Side-chain replacements in an antibody Fv against a Rhizobium DUF1344 protein

The target is a DUF1344 domain-containing protein from Rhizobium: MITAAMLVLAPISAASAAQTSGTITAISKNADTITLSDGKTYSLPEGIEDTKLRVGDKVKLTYADKGGKAVISHVIPQK

The starting Fv, numbered sequentially along each chain, is: VH: QVQLVETGGGLVQPGGSLRLSCEASEITISKHEMTWVRQAPGKGLEWVSLITRDGTTYLSDSLKGRFTVSRDNSKNTMNLEMNSLRAGDTAVYYCARNSFLGPGLIDVWGQGTTVTVSS VL: AIQLTQSPSSLSASVGDRVTITCQATHDIETALNWYQQKPGKAPKLLIYDADTLHTGVPSRFSGSGFGTTFTFTISSLQPEDIATYFCHQSLEPPTIFGPGTKVEIK

Computed backbone of the complex, before any changes:
């Protein structure tokens, strides 16, 4: 009898948020999104209109996956 | 102009309970991360708790089990339930809004409400 | 847990003087170091975040620098309205921690 050993890799999660860095290549105010130089699109939280983000800004994003979207919690300007 | 107003402070005996409320104007509290910070008389600032936009709560390790942070979106308020109060909990308690520009970064503060724990 | 120290604990300076405050972290926090001003009887106010970035509306006489474990806050020309206690603050990870503060006075 050959029993297939299922290696169950439980995710070891220290936090619900992930980080990424990049240059902003597009901002969609209609969709509330930022696209970074990695080609990925991240959803902006409501209320970010008080922050002057521009295409070409270098940023570090903190985000979490929610409902299939990468939702930004913080945008940290880079030097 | 964004304003945060704390209420519910006062004098309480050791072992007692208080409920602090923070009401926000000109912002919707549930769209922001919100923080409680306290300051004992003549002392520095001590982080107490955080509630995220999705409602996840974090408390300082030393306060877990005694304090609870919550949000009431219908009233646009954040609350701090404080139980089993001790002399060391005497402080001004500030309601604060976290900036989206950094985790734990605070850009708006209330004027604070004073909690005094004394027999 | 990450802890912060500040030096000096207090200082007196004349109007127009350059004032420098140092913050030390027990762990590498990269640039996740912020500075707050608290005037007597008032709530704190954010001055500088991410080590060296001025918050909107903060006068340019305030500046910050540093990386890793050692950070510096400078007032290039002290003004009478700058009488306050200044706190550093780490925001790399919870629990976010404030430094003990530096009281700045005018002599």
């Amino acid at each position: 009898m050959i029993t297939a050993a299922m290696l169950v890799l439980a995710p070891i999660s220290a936090a619900s948020a992930a980080q990424t860095s990049g240059t902003i290549t597009a901002i969609s105010k209609n969709a509330d999104t930022i696209t970074l130089s990695d080609g990925k699109t991240y959803s902006l939280p409501e209320g970010i209109e008080d922050t002057k983000l521009r295409v070409g800004d270098k940023v570090k994003l903190t985000y979490a996956d929610k409902g299939g979207k990468a939702v930004i919690s913080h945008v940290i300007p880079q030097k | 102009q964004v304003q945060l107003v704390e209420t519910g402070g006062g004098l309480v005996q050791p072992g007692g309970s208080l409920r602090l409320s923070c009401e926000a104007s000109e912002i919707t509290i549930s769209k922001h991360e919100m923080t409680w910070v306290r300051q004992a008389p003549g002392k520095g600032l001590e982080w107490v708790s955080l509630i995220t936009r999705d409602g996840t709560t974090y408390l300082s390790d030393s306060l877990k089990g005694r304090f609870t942070v919550s949000r009431d979106n219908s009233k646009n308020t954040m609350n701090l339930e404080m139980n089993s109060l001790r002399a060391g909990d005497t402080a001004v308690y500030y309601c604060a809004r976290n900036s989206f520009l950094g985790p734990g970064l605070i850009d708006v503060w209330g004027q604070g409400t004073t909690v005094t724990v004394s027999s | 847990a990450i802890q912060l120290t500040q030096s000096p604990s207090s200082l007196s300076a004349s109007v127009g003087d350059r004032v420098t405050i140092t913050c030390q972290a027990t762990h590498d926090i990269e640039t996740a170091l912020n500075w707050y001003q608290q005037k007597p009887g008032k709530a704190p106010k954010l001055l500088i975040y991410d080590a060296d970035t001025l918050h909107t509306g903060v006068p340019s006489r305030f500046s910050g620098s540093g990386f890793g474990t050692t950070f510096t806050f400078t007032i290039s020309s002290l003004q009478p309205e700058d009488i306050a206690t200044y706190f550093c603050h780490q925001s790399l990870e919870p629990p976010t921690i404030f430094g003990p503060g530096t009281k700045v006075e005018i002599k």

Every structure and outcome here is a computed prediction, not a measurement.

The first mutant is light T53R, in CDR-L2. The starting design has no reliable pose, so the threonine has no known partner. Provided this replacement is present, the binder's predicted hold on the target stays about the same. The pose remains uncertain, which leaves no contacts to interpret, and the start stays as the parent, meaning the best design so far.

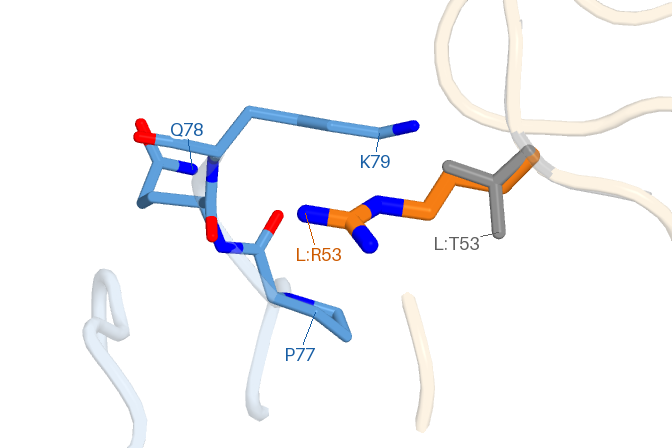
Light T53R near target P77, Q78 and K79, with the old binder laid onto the new pose, the old side chain gray, the new one orange and target residues blue. These views use one predicted model apiece and draw its polar contacts as dashes; the text counts only contacts that most of the models share.

Heavy K31H changes a CDR-H1 lysine, likewise without any assignable contact. This mutant shows a gain in predicted affinity and becomes the parent. A credible pose now appears, with the histidine resting on target E46 and G47. A compact ring may settle against this loop more readily than a long, flexible lysine.

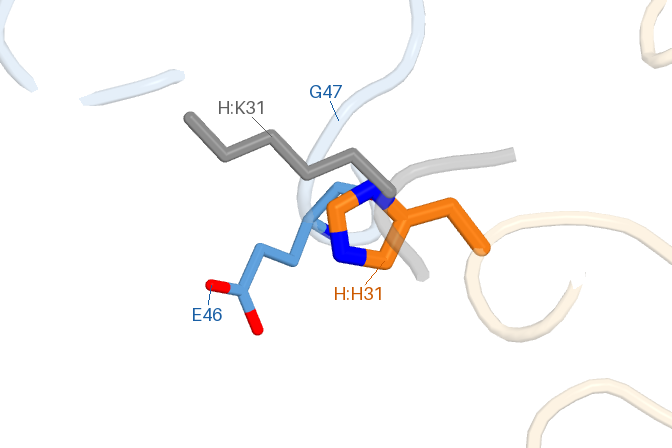
Heavy K31H with target E46 and G47.

Light L92M replaces a CDR-L3 leucine that has no consistent contact with the target. The mutant is expected to roughly keep the parent's affinity. The pose moves, but methionine finds no partner either, so this exchange of hydrophobic side chains probably falls outside the interface. Leucine stays.

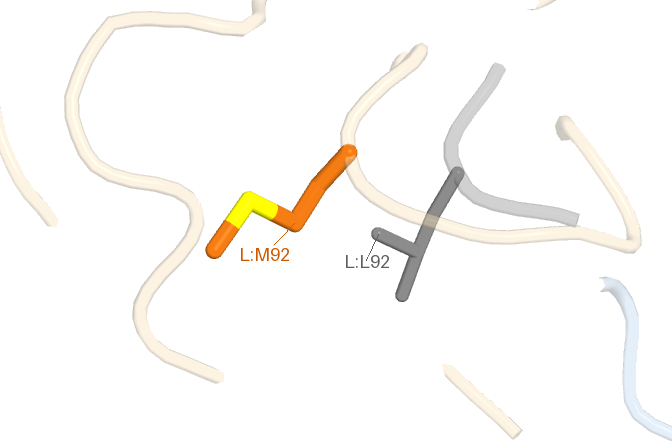
Light L92M, with no target residue near enough to draw.

Light T53N returns to CDR-L2, where the parent's threonine now hydrogen bonds to target K79. Were the binder to take on this replacement, the predicted result would be improved binding, so it is carried forward. The asparagine only brushes target P77, but the pose shifts and light D50 comes to lie against target I76. The benefit may come from reseating the loop on this strand. Arginine was tried before there was a reliable pose, so it makes a poor comparison.

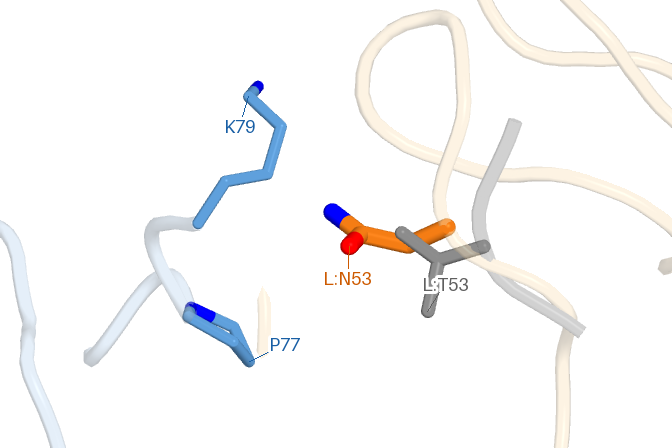
Light T53N with target P77 and K79.

Light A32Y changes a CDR-L1 alanine that makes no lasting target contact. Scoring suggests better binding, and the mutant becomes the parent. Tyrosine hydrogen bonds to target K60 and leans on target I76, and in the adjusted pose light N53 gains a hydrogen bond to the backbone of target P77. The long ring with its polar tip seems to span a gap that alanine cannot.

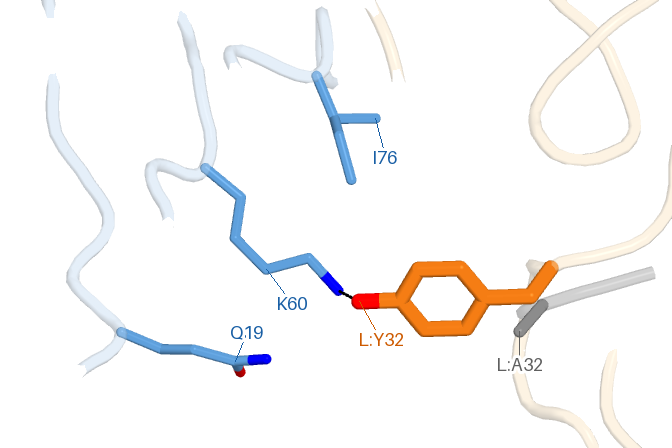
Light A32Y with target Q19, K60 and I76.

Light Y32E puts glutamate in place of that tyrosine, which touches target K60 and I76. With this replacement, the predicted hold loosens greatly, and the parent is retained. One might expect glutamate to pair with the lysine, but it makes no stable contact, the pose moves, and light N53 loses its bond to target P77. A negative charge apparently cannot substitute for the ring's reach and nonpolar surface.

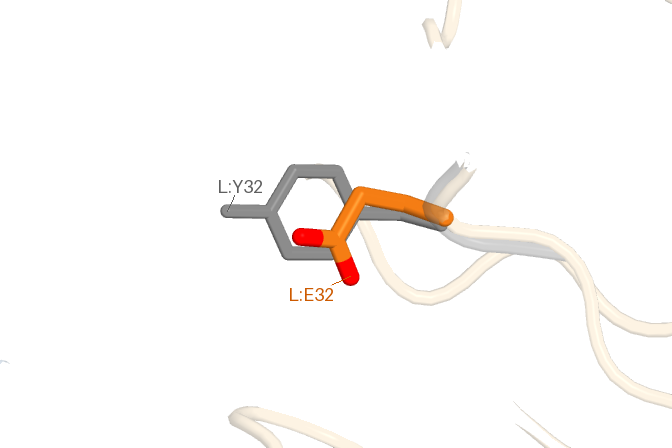
Light Y32E, with the old binder laid onto the new pose and no target residue near enough to draw.

Light T96Q alters a CDR-L3 threonine with no regular partner on the target. Predicted affinity rises, and the replacement is kept. Glutamine has no regular partner either, so the contacts do not explain the gain. An indirect effect on the neighbouring loops is possible, but that is a guess.

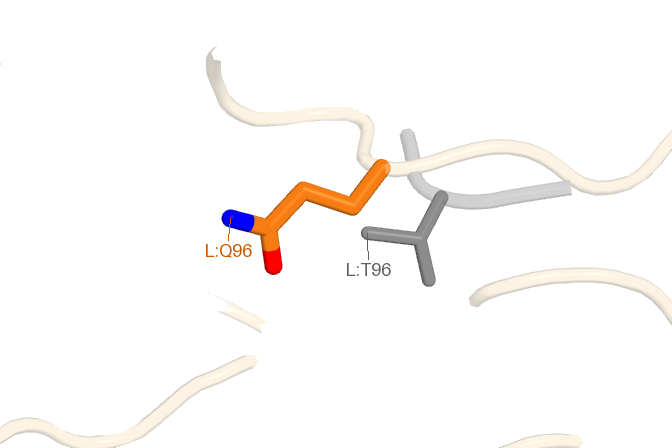
Light T96Q, with no target residue in drawing range.

Heavy G102F replaces a CDR-H3 glycine that just grazes target H74 and I76. This mutant is predicted to lose a great deal of affinity and is dropped. Phenylalanine does pack against target I76, but the pose shifts, light D50 loses both its contact with that residue and a hydrogen bond to target Q78, and light D52 leaves target K79. The ring seems to win its contact by displacing CDR-L2.

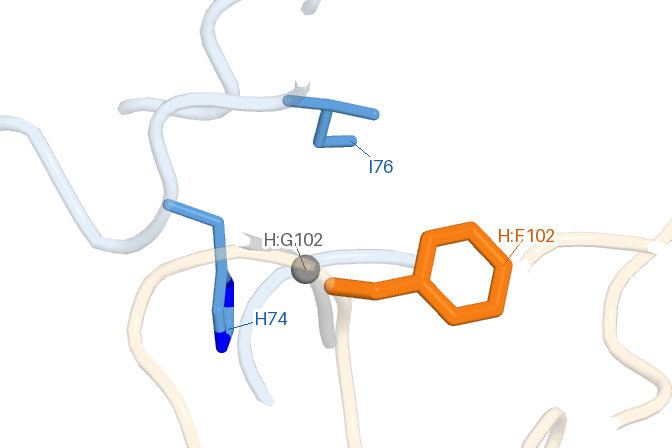
Heavy G102F with target H74 and I76.

Heavy G102I tries a branched side chain at the same glycine, close to target H74 and I76. Were the binder to adopt it, the modelled result would be a large loss of binding, so glycine stays. No reliable pose remains. Taken together, the two mutants suggest that there is little room here, or that the loop needs a backbone shape that glycine allows.

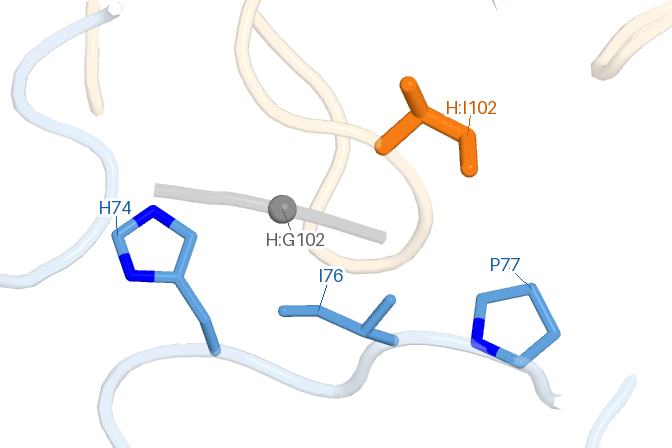
Heavy G102I with target H74, I76 and P77.

Heavy R97K changes a CDR-H3 arginine that forms a salt bridge with target D50. Scoring suggests essentially unchanged binding, and the parent keeps arginine. Lysine preserves the charge but holds no steady contact, so this particular bridge probably contributes little, as is common for ion pairs exposed to water.

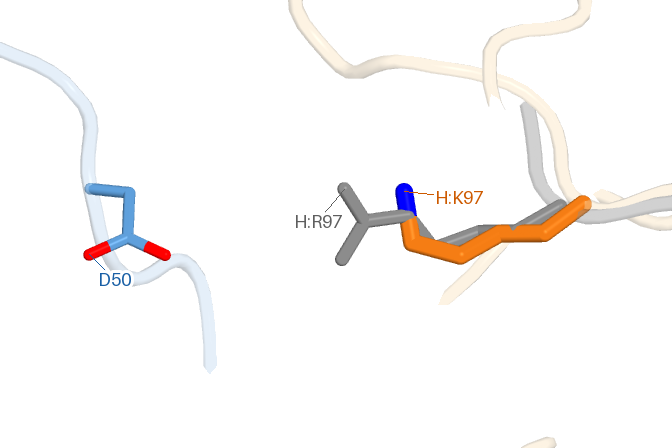
Heavy R97K with target D50.

Heavy E33V replaces a CDR-H1 glutamate that lightly touches target H74. With valine present, the binder's predicted grip weakens sharply, and the mutant is set aside. The pose becomes unreliable. Glutamate may supply a polar partner for the histidine that valine cannot, though so faint a contact hardly explains the size of the loss.

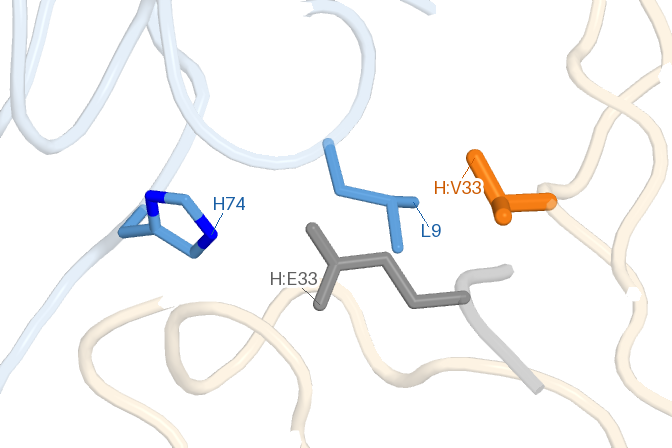
Heavy E33V with target L9 and H74.

Heavy P103R changes a CDR-H3 proline that sits against target H74. Predicted affinity falls steeply, so the parent stands. Arginine still touches that histidine, and in the shifted pose heavy L101 and G102 engage target V75 while light Y32 meets target I76. However, heavy L101 leaves target P77, light D50 leaves target I76, and light Y32 loses a hydrogen bond it has in this parent to target Q19. Proline's rigidity may be what keeps the loop in register.

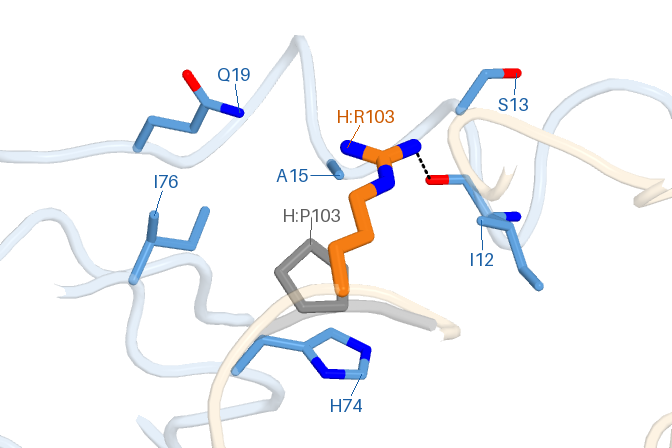
Heavy P103R with target I12, S13, A15, Q19, H74 and I76.

Heavy P103Y puts an aromatic ring in place of the same proline on target H74. The mutant is expected to lose much of its affinity and is not kept. Tyrosine packs against target I12, H74 and I76 and hydrogen bonds to target T62, and heavy L101, heavy G102 and light Y32 gain the same contacts as with arginine. But the pose moves again, parting light Y49 from target P77 and light D50 from target I76 and Q78. Both large side chains appear to unseat the light chain, and extra local contacts do not compensate.

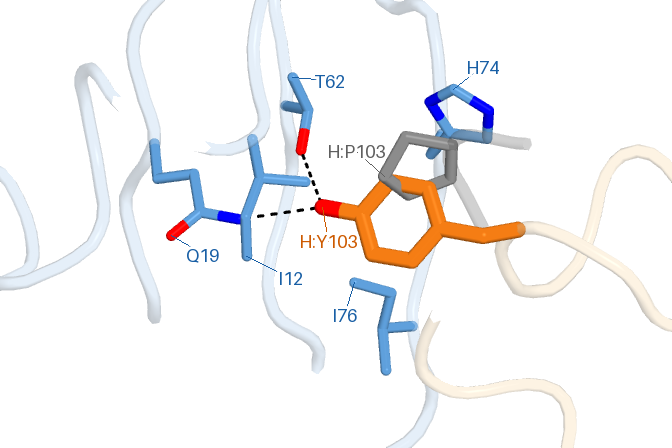
Heavy P103Y with target I12, Q19, T62, H74 and I76.

Heavy S99N enlarges a CDR-H3 serine that has only marginal contact with target H74. Were the binder to carry it, predicted binding would be far weaker, so serine stays. Asparagine touches the histidine just as faintly, and light D50 loses its hydrogen bond to target Q78. That accounts poorly for such a drop, and the larger side chain may be straining the loop itself.

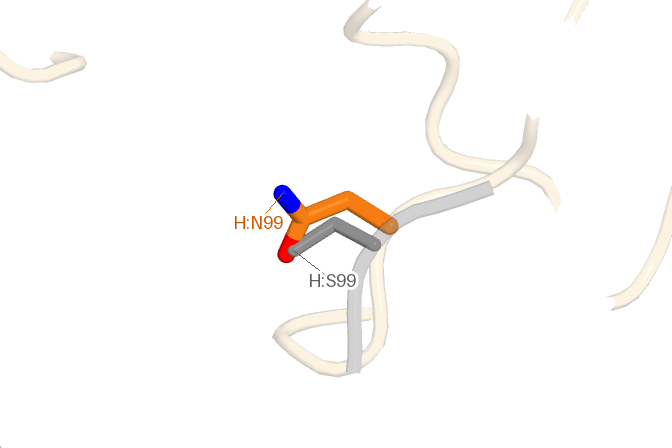
Heavy S99N, with no target residue close enough to show.

Heavy F100I changes a CDR-H3 phenylalanine that contacts target P45, I48, T51 and I72 through V75, with a backbone-to-backbone hydrogen bond to V75. Scoring suggests better binding, and this becomes the parent. Isoleucine keeps that bond and the hydrophobic partners, target P45, I48, I72 and V75, while giving up the polar ones. Heavy R97 gains a salt bridge with target E49, and heavy L101 moves from target P77 to V75. Isoleucine probably fits this nonpolar patch more snugly than the broad ring does.

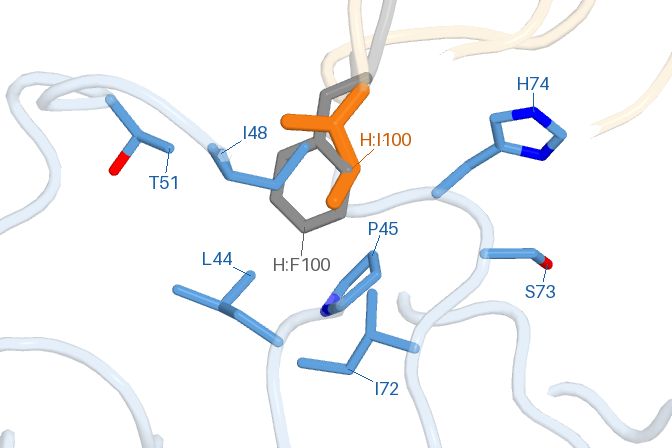
Heavy F100I with target L44, P45, I48, T51, I72, S73 and H74.

Heavy I100V removes one carbon from the isoleucine lying on target P45, I48, I72 and V75. With that replacement, the computed hold loosens drastically, and isoleucine is retained. Valine keeps the backbone bond but packs only against target I48. Heavy H31 loses target G47, heavy R53 loses target P45, and the bridge from heavy R97 to target E49 breaks. Heavy L101 returns to target P77 and light D52 pairs with target K79, but valine seems too short to fill the patch and anchor its neighbours.

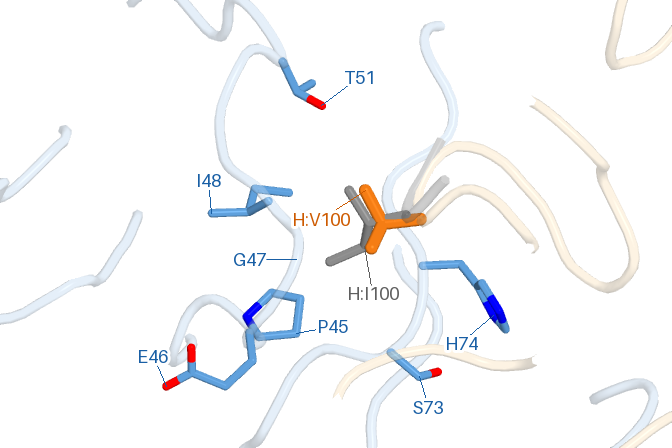
Heavy I100V with target P45, E46, G47, I48, T51, S73 and H74.

Heavy R53Q replaces a CDR-H2 arginine that lies along target P45 and hydrogen bonds to the backbone of target S73. Predicted affinity drops heavily, and the parent is unchanged. Glutamine makes no dependable contact. As the pose shifts, light L92 picks up target L9, but heavy I100 loses target I72 and heavy R97 loses target E49. Arginine's length probably lets it cover the proline and reach the backbone at once.

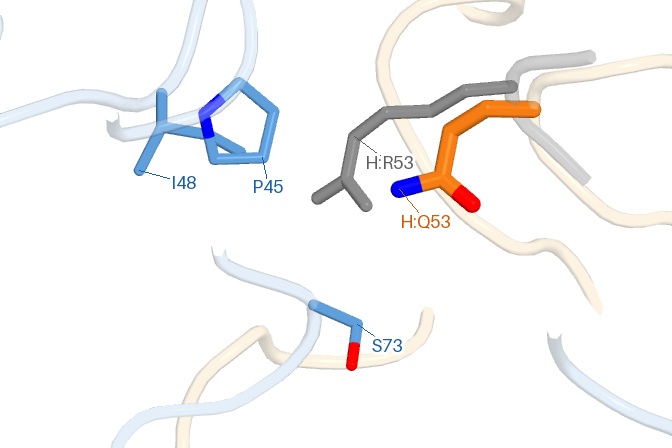
Heavy R53Q with target P45, I48 and S73.

Light Y32F removes the hydroxyl from a tyrosine that, in this parent, hydrogen bonds to target Q19 and K60. The mutant is predicted to lose affinity, so tyrosine stays. Phenylalanine forms neither bond and only skims target I76, although heavy L101 gains contact with target P77. Since tyrosine also outperforms alanine and glutamate here, the likely requirement is a ring that delivers a hydrogen-bonding group at the right distance.

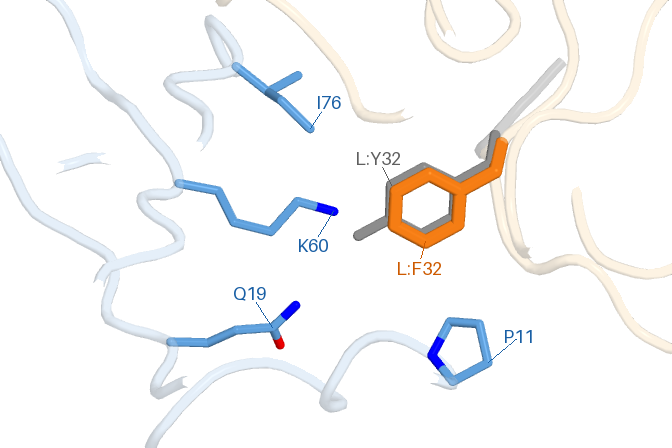
Light Y32F with target P11, Q19, K60 and I76.

The best design overall carries heavy K31H and F100I with light A32Y, T53N and T96Q. It has a confidently modelled interface and is predicted to bind far better than the start. Its sequence is: VH: QVQLVETGGGLVQPGGSLRLSCEASEITISHHEMTWVRQAPGKGLEWVSLITRDGTTYLSDSLKGRFTVSRDNSKNTMNLEMNSLRAGDTAVYYCARNSILGPGLIDVWGQGTTVTVSS VL: AIQLTQSPSSLSASVGDRVTITCQATHDIETYLNWYQQKPGKAPKLLIYDADNLHTGVPSRFSGSGFGTTFTFTISSLQPEDIATYFCHQSLEPPQIFGPGTKVEIK

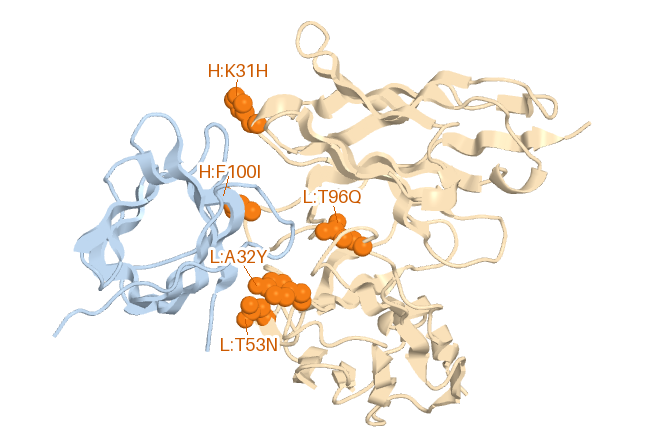
The whole final complex, with the target pale blue, the binder pale orange and side chains that differ from the start as orange spheres.

For this target, the predictions favor a well-fitted hydrophobic anchor at heavy 100, covering target P45, I48, I72 and V75 and pairing its backbone with V75. Isoleucine does best, phenylalanine less well, and valine appears too small. Around it, they favor histidine at heavy 31 against target E46 and G47, glutamate at heavy 33, which ends up hydrogen bonded to target H74, and a long arginine at heavy 53 reaching target P45 and S73.

On the light chain, they favor tyrosine at 32 for target Q19 and K60, and asparagine at 53 for the backbone of target P77, with light Y49, D50 and D52 lying against target P77, I76 and K79 respectively. Glutamine at light 96 is preferred for reasons the contacts do not reveal.

They argue against enlarging heavy S99, G102 or P103, making heavy 33 hydrophobic, shortening heavy R53, or stripping the ring or hydroxyl from light Y32. Above all, they disfavor bulky additions to CDR-H3 that gain contacts of their own while pulling CDR-L2 away from target I76 through K79.